Designing a minibinder against a nitrite reductase/ring-hydroxylating ferredoxin subunit

The chemical problem at this site is that exposed aromatic and aliphatic side chains sit among arginines and open backbone groups. A binder has to cover the greasy parts while supplying partners for any polar groups it takes out of water. The target is a nitrite reductase/ring-hydroxylating ferredoxin subunit from Hyphomicrobiales, and the binder has 85 residues.

Target sequence: MSFEAGWYAVAIAEGLEPGTSAGTRLFDKEIVVWRDQDGASHAWEDRCPHRGMRLSFGFVRGNHIACLYHGWQYDTAGQCRYIPAHPNLEVPDTIKVVTYPSAEAGGLVWIWSEMTTEAPVPPPADFAARPVRSLYVERSAESIAAAFVSGALGDFEASGPSVFETVIDGARLRLALQPFTAERSALHIVRLGGEADPTAIAAWSEGLRRGLEAPLPVRCAAPAAHAGA

Starting binder: MFFDLEKLTKFVMEEAEKYKDEPNPPQNVEIPLSDESKLKITAEDDEEGIVSVLLEDEEEDEYVGMLFTYDKKTGKLTVEIFDEN

Predicted structure:
């Protein structure tokens, strides 16, 4: 199974405060996700077009990111508007950061996995959700998805190639899978409905993380050999 | 004058230590050094701790950026300084 171009969650929306940025990865591409002072989120290639410095190391300045290396400032559309070494220069319109189509829905920040002007399909539908947590695990996204589908980690229902839902302690949870690198993934967890003891959800999520990072049995090519444990 | 390299280095080492095992990128923390100067701290969670420092004075049109990188394996601190004066 492989992951195709599509919408992927890359952050829990409430974890990205206005005036902040965070670096992340999707399919091993470095991405900066940031929230401007007006509360809108943005997702860009995490690379200043000047000299390649990661923009996530820079500063959000109102509705701009200032690159740490030479202070070049990029507006919410990724357009360079100011170069400190040349404060009177009208910056050419060709100097811009490459951006991802992005949207907020269901308590998550989503990006279209290709750097295009517009995504060919709409983002996921919005709904009320509450943050739970993100998990980062040393396991490929393909392996995690297979584990969810097999039922090895409990009863999960796929609602998309990278989105899974379950019910824990009466709470309906959504887990959005982010392929980070070939060997690492993130799971962003939100609660869609129901009330649950936060301690029970925390314990479950920690058990999930341990289950995802547990070594697979190395002895058995035939699955039935381990069923008697 | 209003930042001391020895004091800043100690601060960077302490902040890198806090975040060296954090799996998520940390929130940016802006710490005022004076009325017109500030420092932003971002920890990188892989193999390095990162502290970004931006000192700017818009009235004087001055800028200094610094990137401190702490290698978790070796304990080595490196710094890159960027200015546009």
């Amino acid at each position: 199974m492989s992951f195709e171009a599509g919408w992927y969650a890359v952050a829990i929306a409430e974890g990205l405060e206005p005036g902040t940025s965070a670096g992340t990865r999707l399919f091993d591409k470095e991405i900066v996700v940031w929230r401007d002072q007006d509360g809108a989120s943005h997702a860009w290639e995490d690379r200043c077009p000047h000299r390649g410095m990661r923009l996530s190391f820079g500063f959000v300045r109102g509705n701009h990111i200032a690159c740490l290396y030479h202070g070049w400032q990029y507006d919410t559309a990724g357009q360079c508007r100011y170069i400190p070494a040349h404060p009177n220069l009208e910056v050419p319109d060709t100097i811009k950061v490459v951006t991802y189509p992005s949207a907020e829905a269901g308590g998550l920040v989503w990006i279209w996995s290709e750097m295009t002007t517009e995504a060919p399909v709409p983002p996921p539908a919005d709904f009320a959700a509450r943050p739970v947590r993100s998990l980062y695990v040393e396991r490929s996204a393909e392996s995690i998805a297979a584990a969810f589908v097999s039922g090895a980690l409990g009863d999960f229902e796929a609602s998309g190639p990278s989105v899974f839902e379950t019910v824990i302690d009466g709470a309906r949870l959504r887990l959005a899978l982010q392929p980070f690198t070939a060997e690492r993934s993130a799971l962003h967890i939100v609660r869609l409905g129901g009330e649950a003891d936060p301690t029970a959800i925390a314990a479950w999520s920690e058990g999930l993380r341990r289950g995802l990072e547990a070594p697979l049995p190395v002895r058995c090519a035939a699955p039935a050999a381990h069923a008697g444990a | 004058m209003f930042f001391d390299l020895e004091k800043l280095t100690k601060f960077v080492m302490e902040e890198a230590e806090k975040y060296k095992d954090e799996p998520n990128p940390p929130q940016n923390v802006e710490i005022p050094l004076s009325d017109e100067s500030k420092l932003k701290i971002t920890a990188e969670d892989d193999e390095e701790g990162i502290v970004s420092v931006l000192l700017e004075d818009e009235e004087e049109d001055e800028y200094v950026g610094m990137l401190f990188t702490y290698d978790k394996k070796t304990g080595k601190l490196t710094v890159e300084i960027f200015d546009e004066n």

All structures and outcomes here are model predictions, so experiments might show something different. Each round mutates the best design so far and is judged against it.

1. As far as predicted binding goes, Pro23Glu with Glu44Gln is severely detrimental. The model can no longer place the binder reliably. Binder Pro23 has no steady contact at this stage, but Glu44, in a loop, forms a salt bridge with target Arg54. Neutral glutamine cannot keep that charge pairing, which may contribute to the loss.

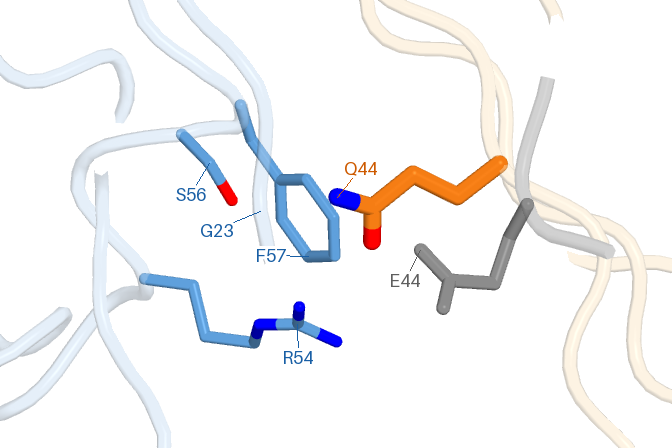
Glu44Gln overlaid on the earlier pose near target Arg54, Ser56 and Phe57, with the old side chain gray, the new one orange and target residues blue. Throughout, dashed lines are the polar contacts of just the one model drawn; the text counts only contacts that most of the models share.

2. The Glu15Gln, Lys18Ile variant is predicted to bind far less tightly than the best design so far. Both positions lie in the binder's first helix, without steady target contacts, yet the binding mode becomes uncertain. The contacts do not explain this.

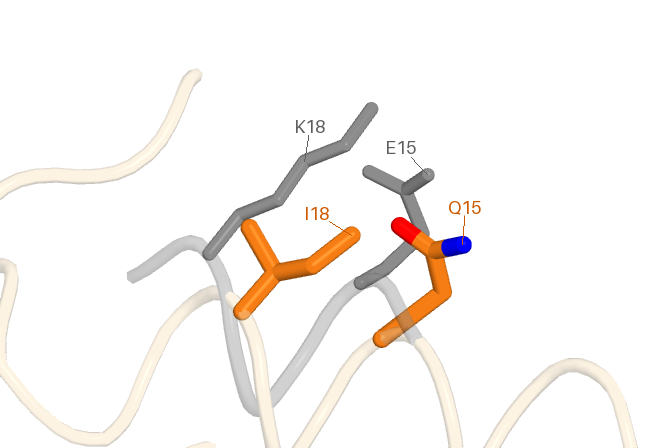
Glu15Gln and Lys18Ile overlaid on the earlier pose, with no target residue close enough to draw.

3. What Pro32Gln with Glu84Gln does, basically, is boost predicted binding. Position 32, in the first strand, has no steady contact either way. Near the binder's C-terminus, Glu84 grazes target His70 and Ala85, whereas Gln84 grazes target Pro84 and Ala85. Elsewhere, binder Glu58 gains a salt bridge to target Arg61 and binder Glu30 meets target Phe59, while binder Asn24 leaves target Tyr136. The benefit may be indirect, and both mutations are carried forward.

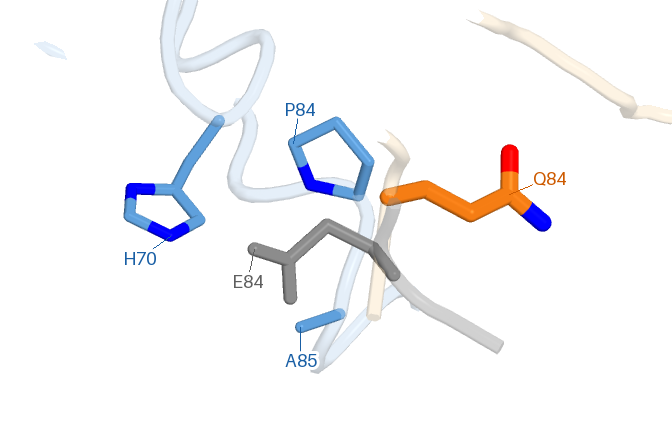
Glu84Gln beside target His70, Pro84 and Ala85.

4. Asn28Ser with Tyr63Ile on the target: probable major impairment. Binder Asn28, in a loop, hydrogen-bonds to the backbone of target Ser21 and rests against Ala22. Tyr63, in the fourth strand, bonds to the backbone of target Leu68 and lies against His70 and Gly71. Serine is shorter and isoleucine has no hydroxyl, so both bonds are plausibly lost, and no dependable placement remains.

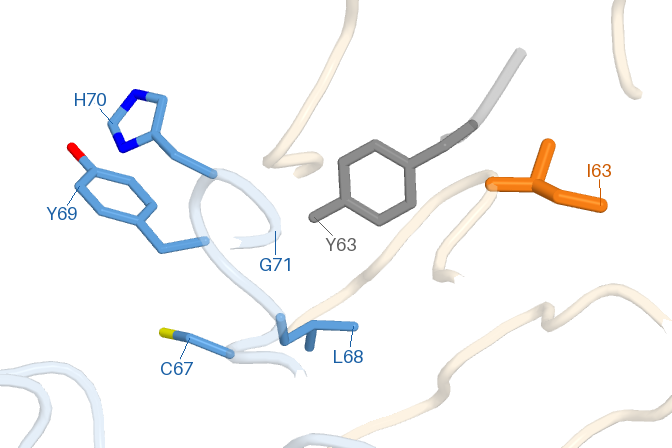
Tyr63Ile overlaid on the earlier pose near target Leu68, His70 and Gly71.

5. For predicted binding, Pro23Glu with Glu44Gln, now on the updated design, is strongly detrimental. Here binder Glu44 pairs with target Arg25 and Arg54 and touches Phe180, while binder Pro23 brushes target Glu206 and Arg209. The pose again becomes unreliable, consistent with a need for an acid between those first two arginines, though the proline change could also be responsible.

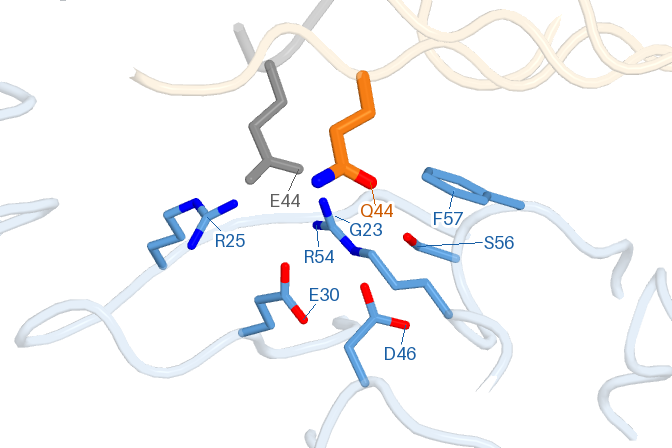
Glu44Gln overlaid on the earlier pose near target Arg25 and Arg54.

6. The Pro23Glu, Leu39Met variant is expected to bind much more weakly than the best design so far. Binder Leu39, in the second strand, only skims target Phe59, and Pro23 is similarly peripheral. Even with Glu44 intact, the model finds no trustworthy arrangement. Removing proline may loosen its loop, or methionine may disturb the sheet.

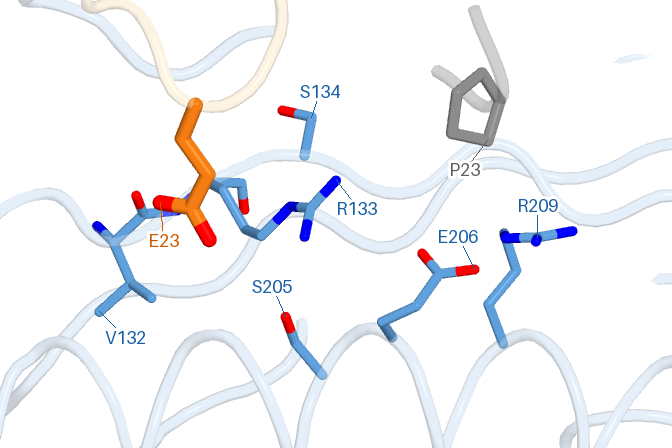
Pro23Glu overlaid on the earlier pose near target Glu206 and Arg209.

7. What Leu67Ile with Asp83Ser does is reduce predicted binding. At position 67, in the fourth strand, both isomers touch target Met53, Phe57 and Leu68. Ser83 gives up the aspartate's faint contact with target Tyr69 and His70. Binder Ser52 also slips off target Phe59, and binder Asp61 replaces Glu58 as a partner of target Arg61. A subtly poorer fit is possible, but no clear cause emerges.

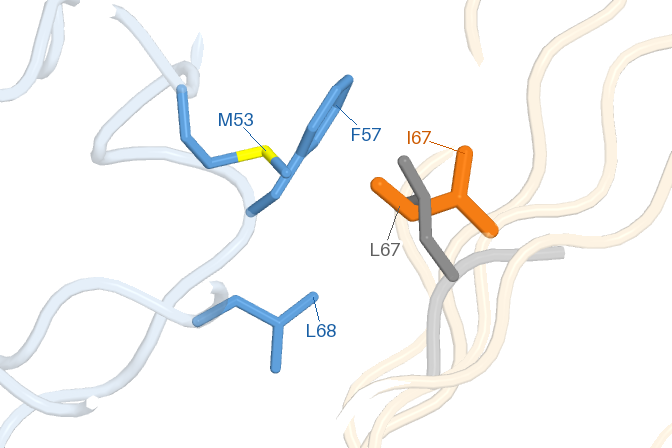
Leu67Ile against target Met53, Phe57 and Leu68.

8. Glu58Asp with Asp61Val: probably a large impairment, by the model. Binder Glu58 reaches from a loop to pair with target Arg61, while binder Asp61 just grazes target Tyr82. The variant has no reliable pose. Shortening one acid and removing another may leave that arginine less well served.

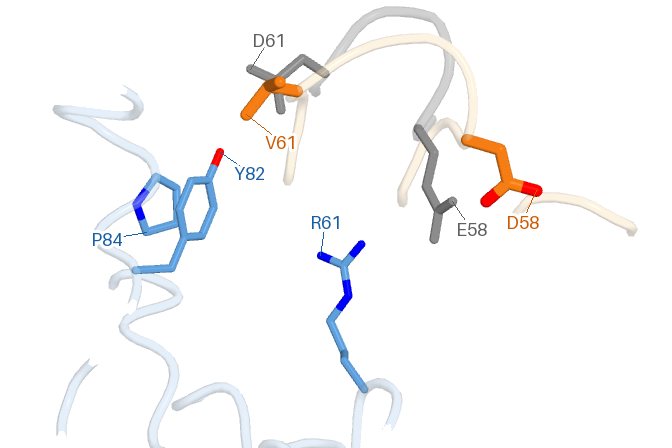
Asp61Val and Glu58Asp with target Arg61, Tyr82 and Pro84.

9. As far as modelled binding goes, Pro23Glu with Tyr63Ile is highly detrimental. Isoleucine cannot reproduce the tyrosine's hydrogen bond to the backbone of target Leu68, and the binder's loop loses its proline near target Arg209. Placement is again uncertain. Both mutations have appeared in other losing pairs, so the blame cannot be divided.

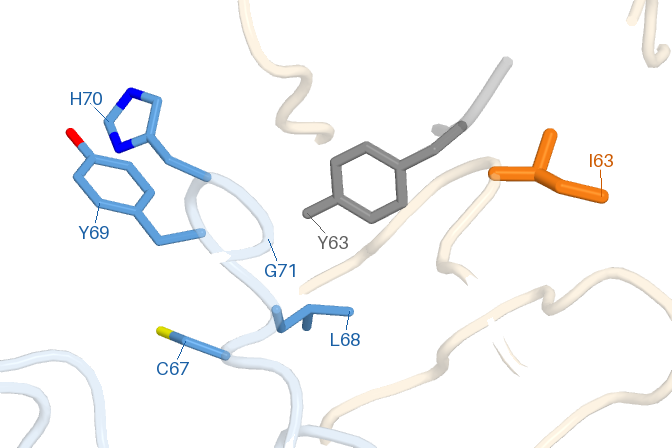
Tyr63Ile overlaid on the earlier pose beside target Leu68, Tyr69 and His70.

10. The Glu44Leu, Asp45Ser variant is predicted to bind far less tightly than the best design so far. It strips two acids from one binder loop: Glu44, paired with target Arg25 and Arg54, and Asp45, lightly touching target Arg184. No credible pose survives. Leucine, like glutamine earlier, offers no negative charge, which suggests that this arginine-rich patch needs one.

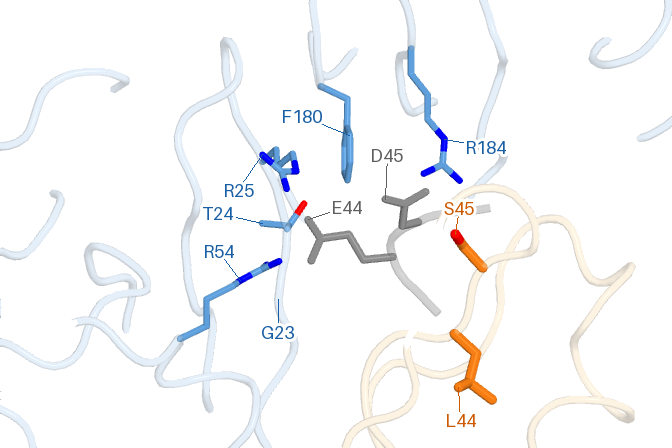
Glu44Leu and Asp45Ser overlaid on the earlier pose near target Arg25, Arg54 and Arg184.

11. What Thr42Ser with Gly49Val does, basically, is boost predicted binding by a wide margin. Binder Thr42, in the second strand, brushes target Ser56, but neither new residue contacts the target steadily. Valine favors strands much more than glycine does, so it may firm up the third strand, although the contacts cannot establish that. Binder Gln27 moves from target Tyr136 to Ala11 and bonds to the backbone of target Val10. Binder Tyr63 now leans on target Arg61, which loses its salt bridge to binder Glu56. Both mutations are kept.

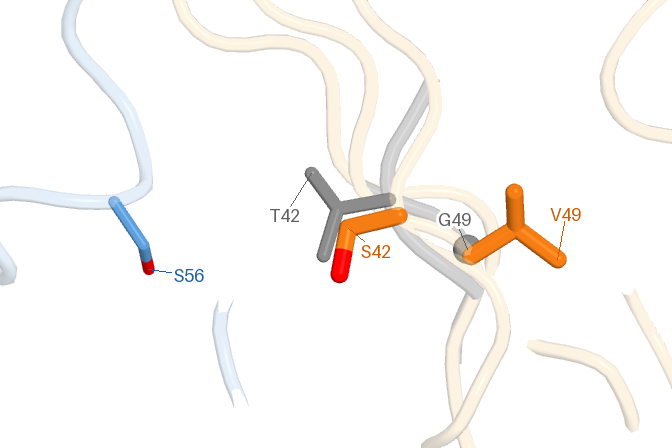
Thr42Ser and Gly49Val, shown with target Ser56.

12. Glu30Leu with Asp46Ile on the target: probable severe impairment. In the binder's first strand, position 30 trades target Thr20 for Phe59. In the acidic loop, Ile46 rests against target Glu138, removing a like-charge pairing. Both changes look attractive, but binder Gln27 loses target Ala11 and binder Tyr63 loses target Arg61. Perhaps the shifted fit costs more than the local changes return.

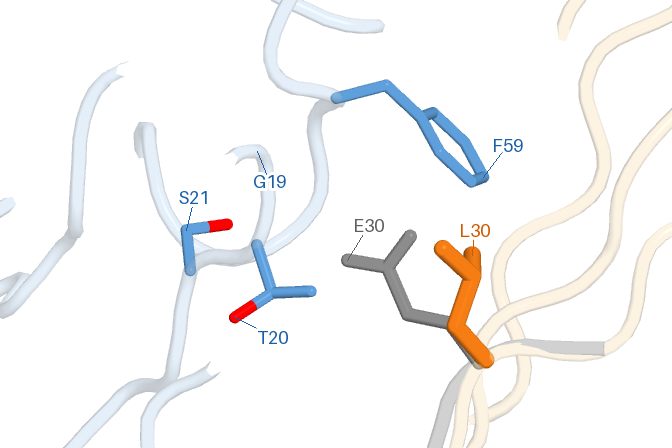
Glu30Leu near target Thr20 and Phe59.

13. In terms of predicted binding, Pro23Ala with Leu67Trp is very detrimental. Binder Pro23 now lies against target Arg209, whereas Ala23 makes a backbone hydrogen bond to target Arg184. Trp67 keeps target Phe57 and Leu68 and adds Met53. Meanwhile, binder Asn24 loses target Leu135 and its bond to the Tyr136 backbone. The bulkier ring or the more flexible loop may be displacing it.

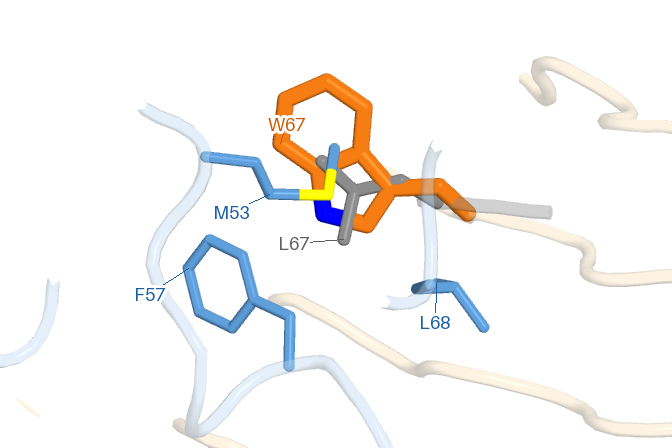
Leu67Trp against target Met53, Phe57 and Leu68.

14. The Asn24Val, Asp45Phe variant is expected to bind much less tightly than the best design so far. Binder Asn24 hydrogen-bonds to target Glu206 and the Tyr136 backbone, while valine merely grazes Tyr136. Phe45 spreads across target Tyr136, Glu138, Phe180 and Arg184, but forfeits the aspartate's salt bridge to target Arg25. The added nonpolar contact apparently fails to replace these polar links.

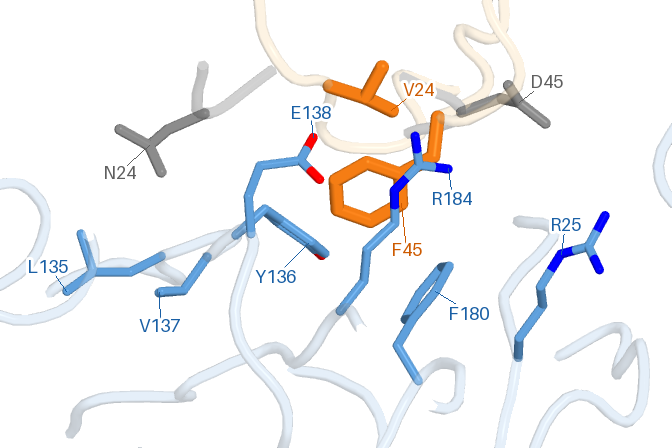
Asp45Phe and Asn24Val near target Arg25, Tyr136, Phe180 and Arg184.

15. What Asn24Tyr with Lys38Met does is reduce modelled binding. Met38, in the second strand, touches target Phe59 just as lysine does. Tyr24 lies against target Tyr136, Phe180 and Arg184 without the asparagine's hydrogen bonds, and neighboring binder Pro23 and Gln27 lose their partners. As with valine, the likely problem is an unseated loop.

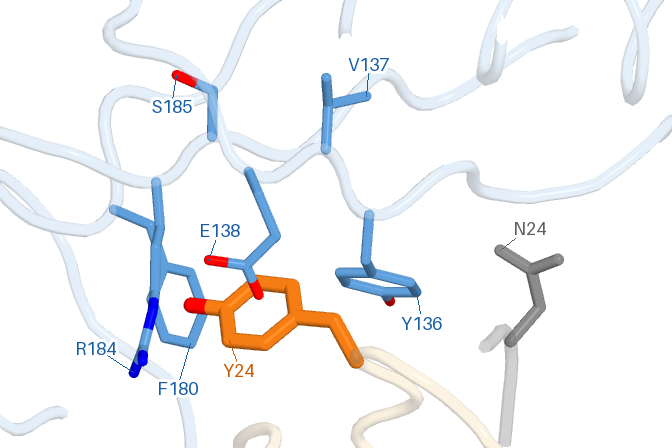
Asn24Tyr near target Tyr136, Phe180 and Arg184, with the old binder overlaid on the new pose.

16. Gly65Ala with Phe82Asp: a large predicted impairment. Binder Phe82, in the fifth strand, covers target Met53, Leu68 and Tyr69, and binder Gly65 sits at the edge of target Leu68. The model cannot settle on a placement for the variant. A carboxylate on that greasy patch is the obvious suspect, though alanine's methyl could also crowd it.

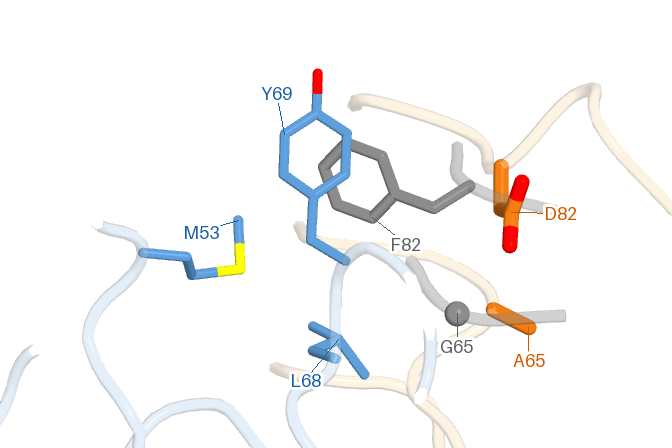
Phe82Asp and Gly65Ala overlaid on the earlier pose near target Met53, Leu68 and Tyr69.

17. As far as computed binding goes, Pro25Ile with Ser52Val is sharply detrimental. Ile25 keeps the proline's contact with target Tyr136, but adjacent binder Asn24 loses its backbone partner there. Val52, in the third strand, touches target Phe57 and Leu68 but cannot make serine's hydrogen bond to the Phe57 backbone. Those losses seem to outweigh the new backbone bonds from binder Tyr63 to target Leu68 and Gly71.

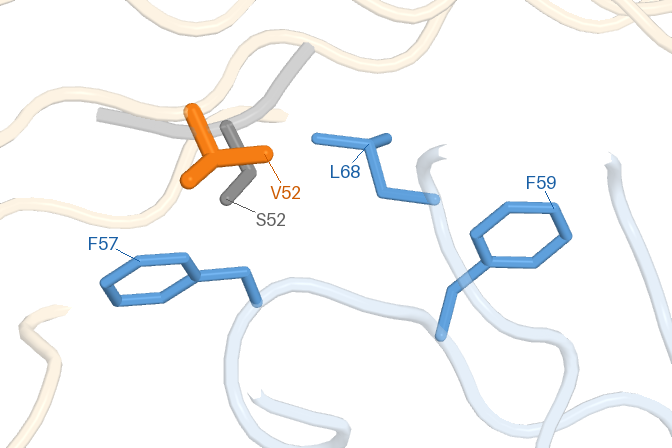
Ser52Val among target Phe57, Phe59 and Leu68.

18. The Pro23Glu, Gln27Lys variant is predicted to bind less tightly than the best design so far. Glu23 forms no steady contact, even though the proline it replaces touches target Arg209. Lys27 lies against target Tyr136, abandoning the glutamine's hold on target Val10 and Ala11. Losing these loop anchors plausibly explains the drop.

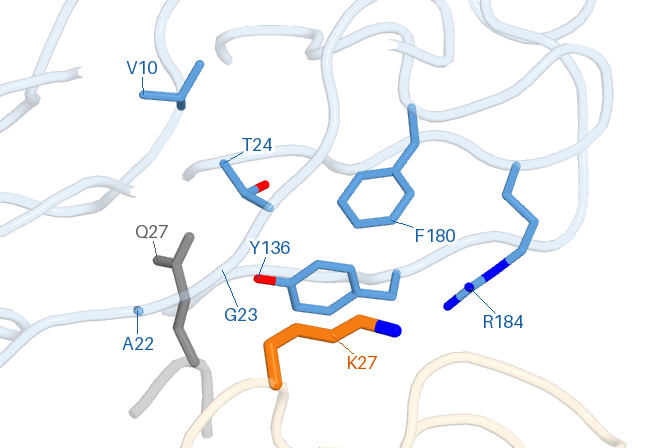
Gln27Lys near target Val10, Ala22 and Tyr136.

The best design overall comes from round 11. It carries Pro32Gln, Thr42Ser, Gly49Val and Glu84Gln, has a confidently modelled interface, and is predicted to bind far better than the start.

Final binder: MFFDLEKLTKFVMEEAEKYKDEPNPPQNVEIQLSDESKLKISAEDDEEVIVSVLLEDEEEDEYVGMLFTYDKKTGKLTVEIFDQN

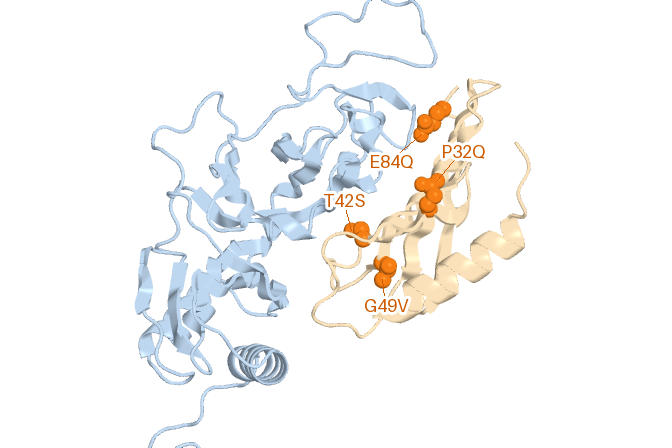
The final complex, with the target pale blue, the binder pale orange and side chains that differ from the start as orange spheres.

So what does this target want? Since mutations come in pairs, individual preferences remain inferences. The predictions favor a hydrophobic center, with binder Ile50, Leu54, Leu67 and Phe82 covering target Met53, Phe57, Phe59, Leu68 and Tyr69. Within and around it, they favor polar side chains that reach the target's backbone: binder Ser52 to Phe57, Lys40 to Ser56 and Gly58, and Gln84 to Cys67 and Leu68. They also favor keeping binder Tyr63, and acids at binder positions 44 and 45 facing target Arg54 and Arg25.

In the binder's loop, the favored arrangement is Pro23 and Pro25 flanking Asn24, with the amides of Asn24, Gln27 and Asn28 bonding to the backbone of target Tyr136, Val10 and Ser21. Changes away from direct contact are worth exploring, though they can go either way. What the predictions disfavor is putting charge on the hydrophobic patch, removing the loop prolines, or trading hydrogen bonds and salt bridges for greasy bulk.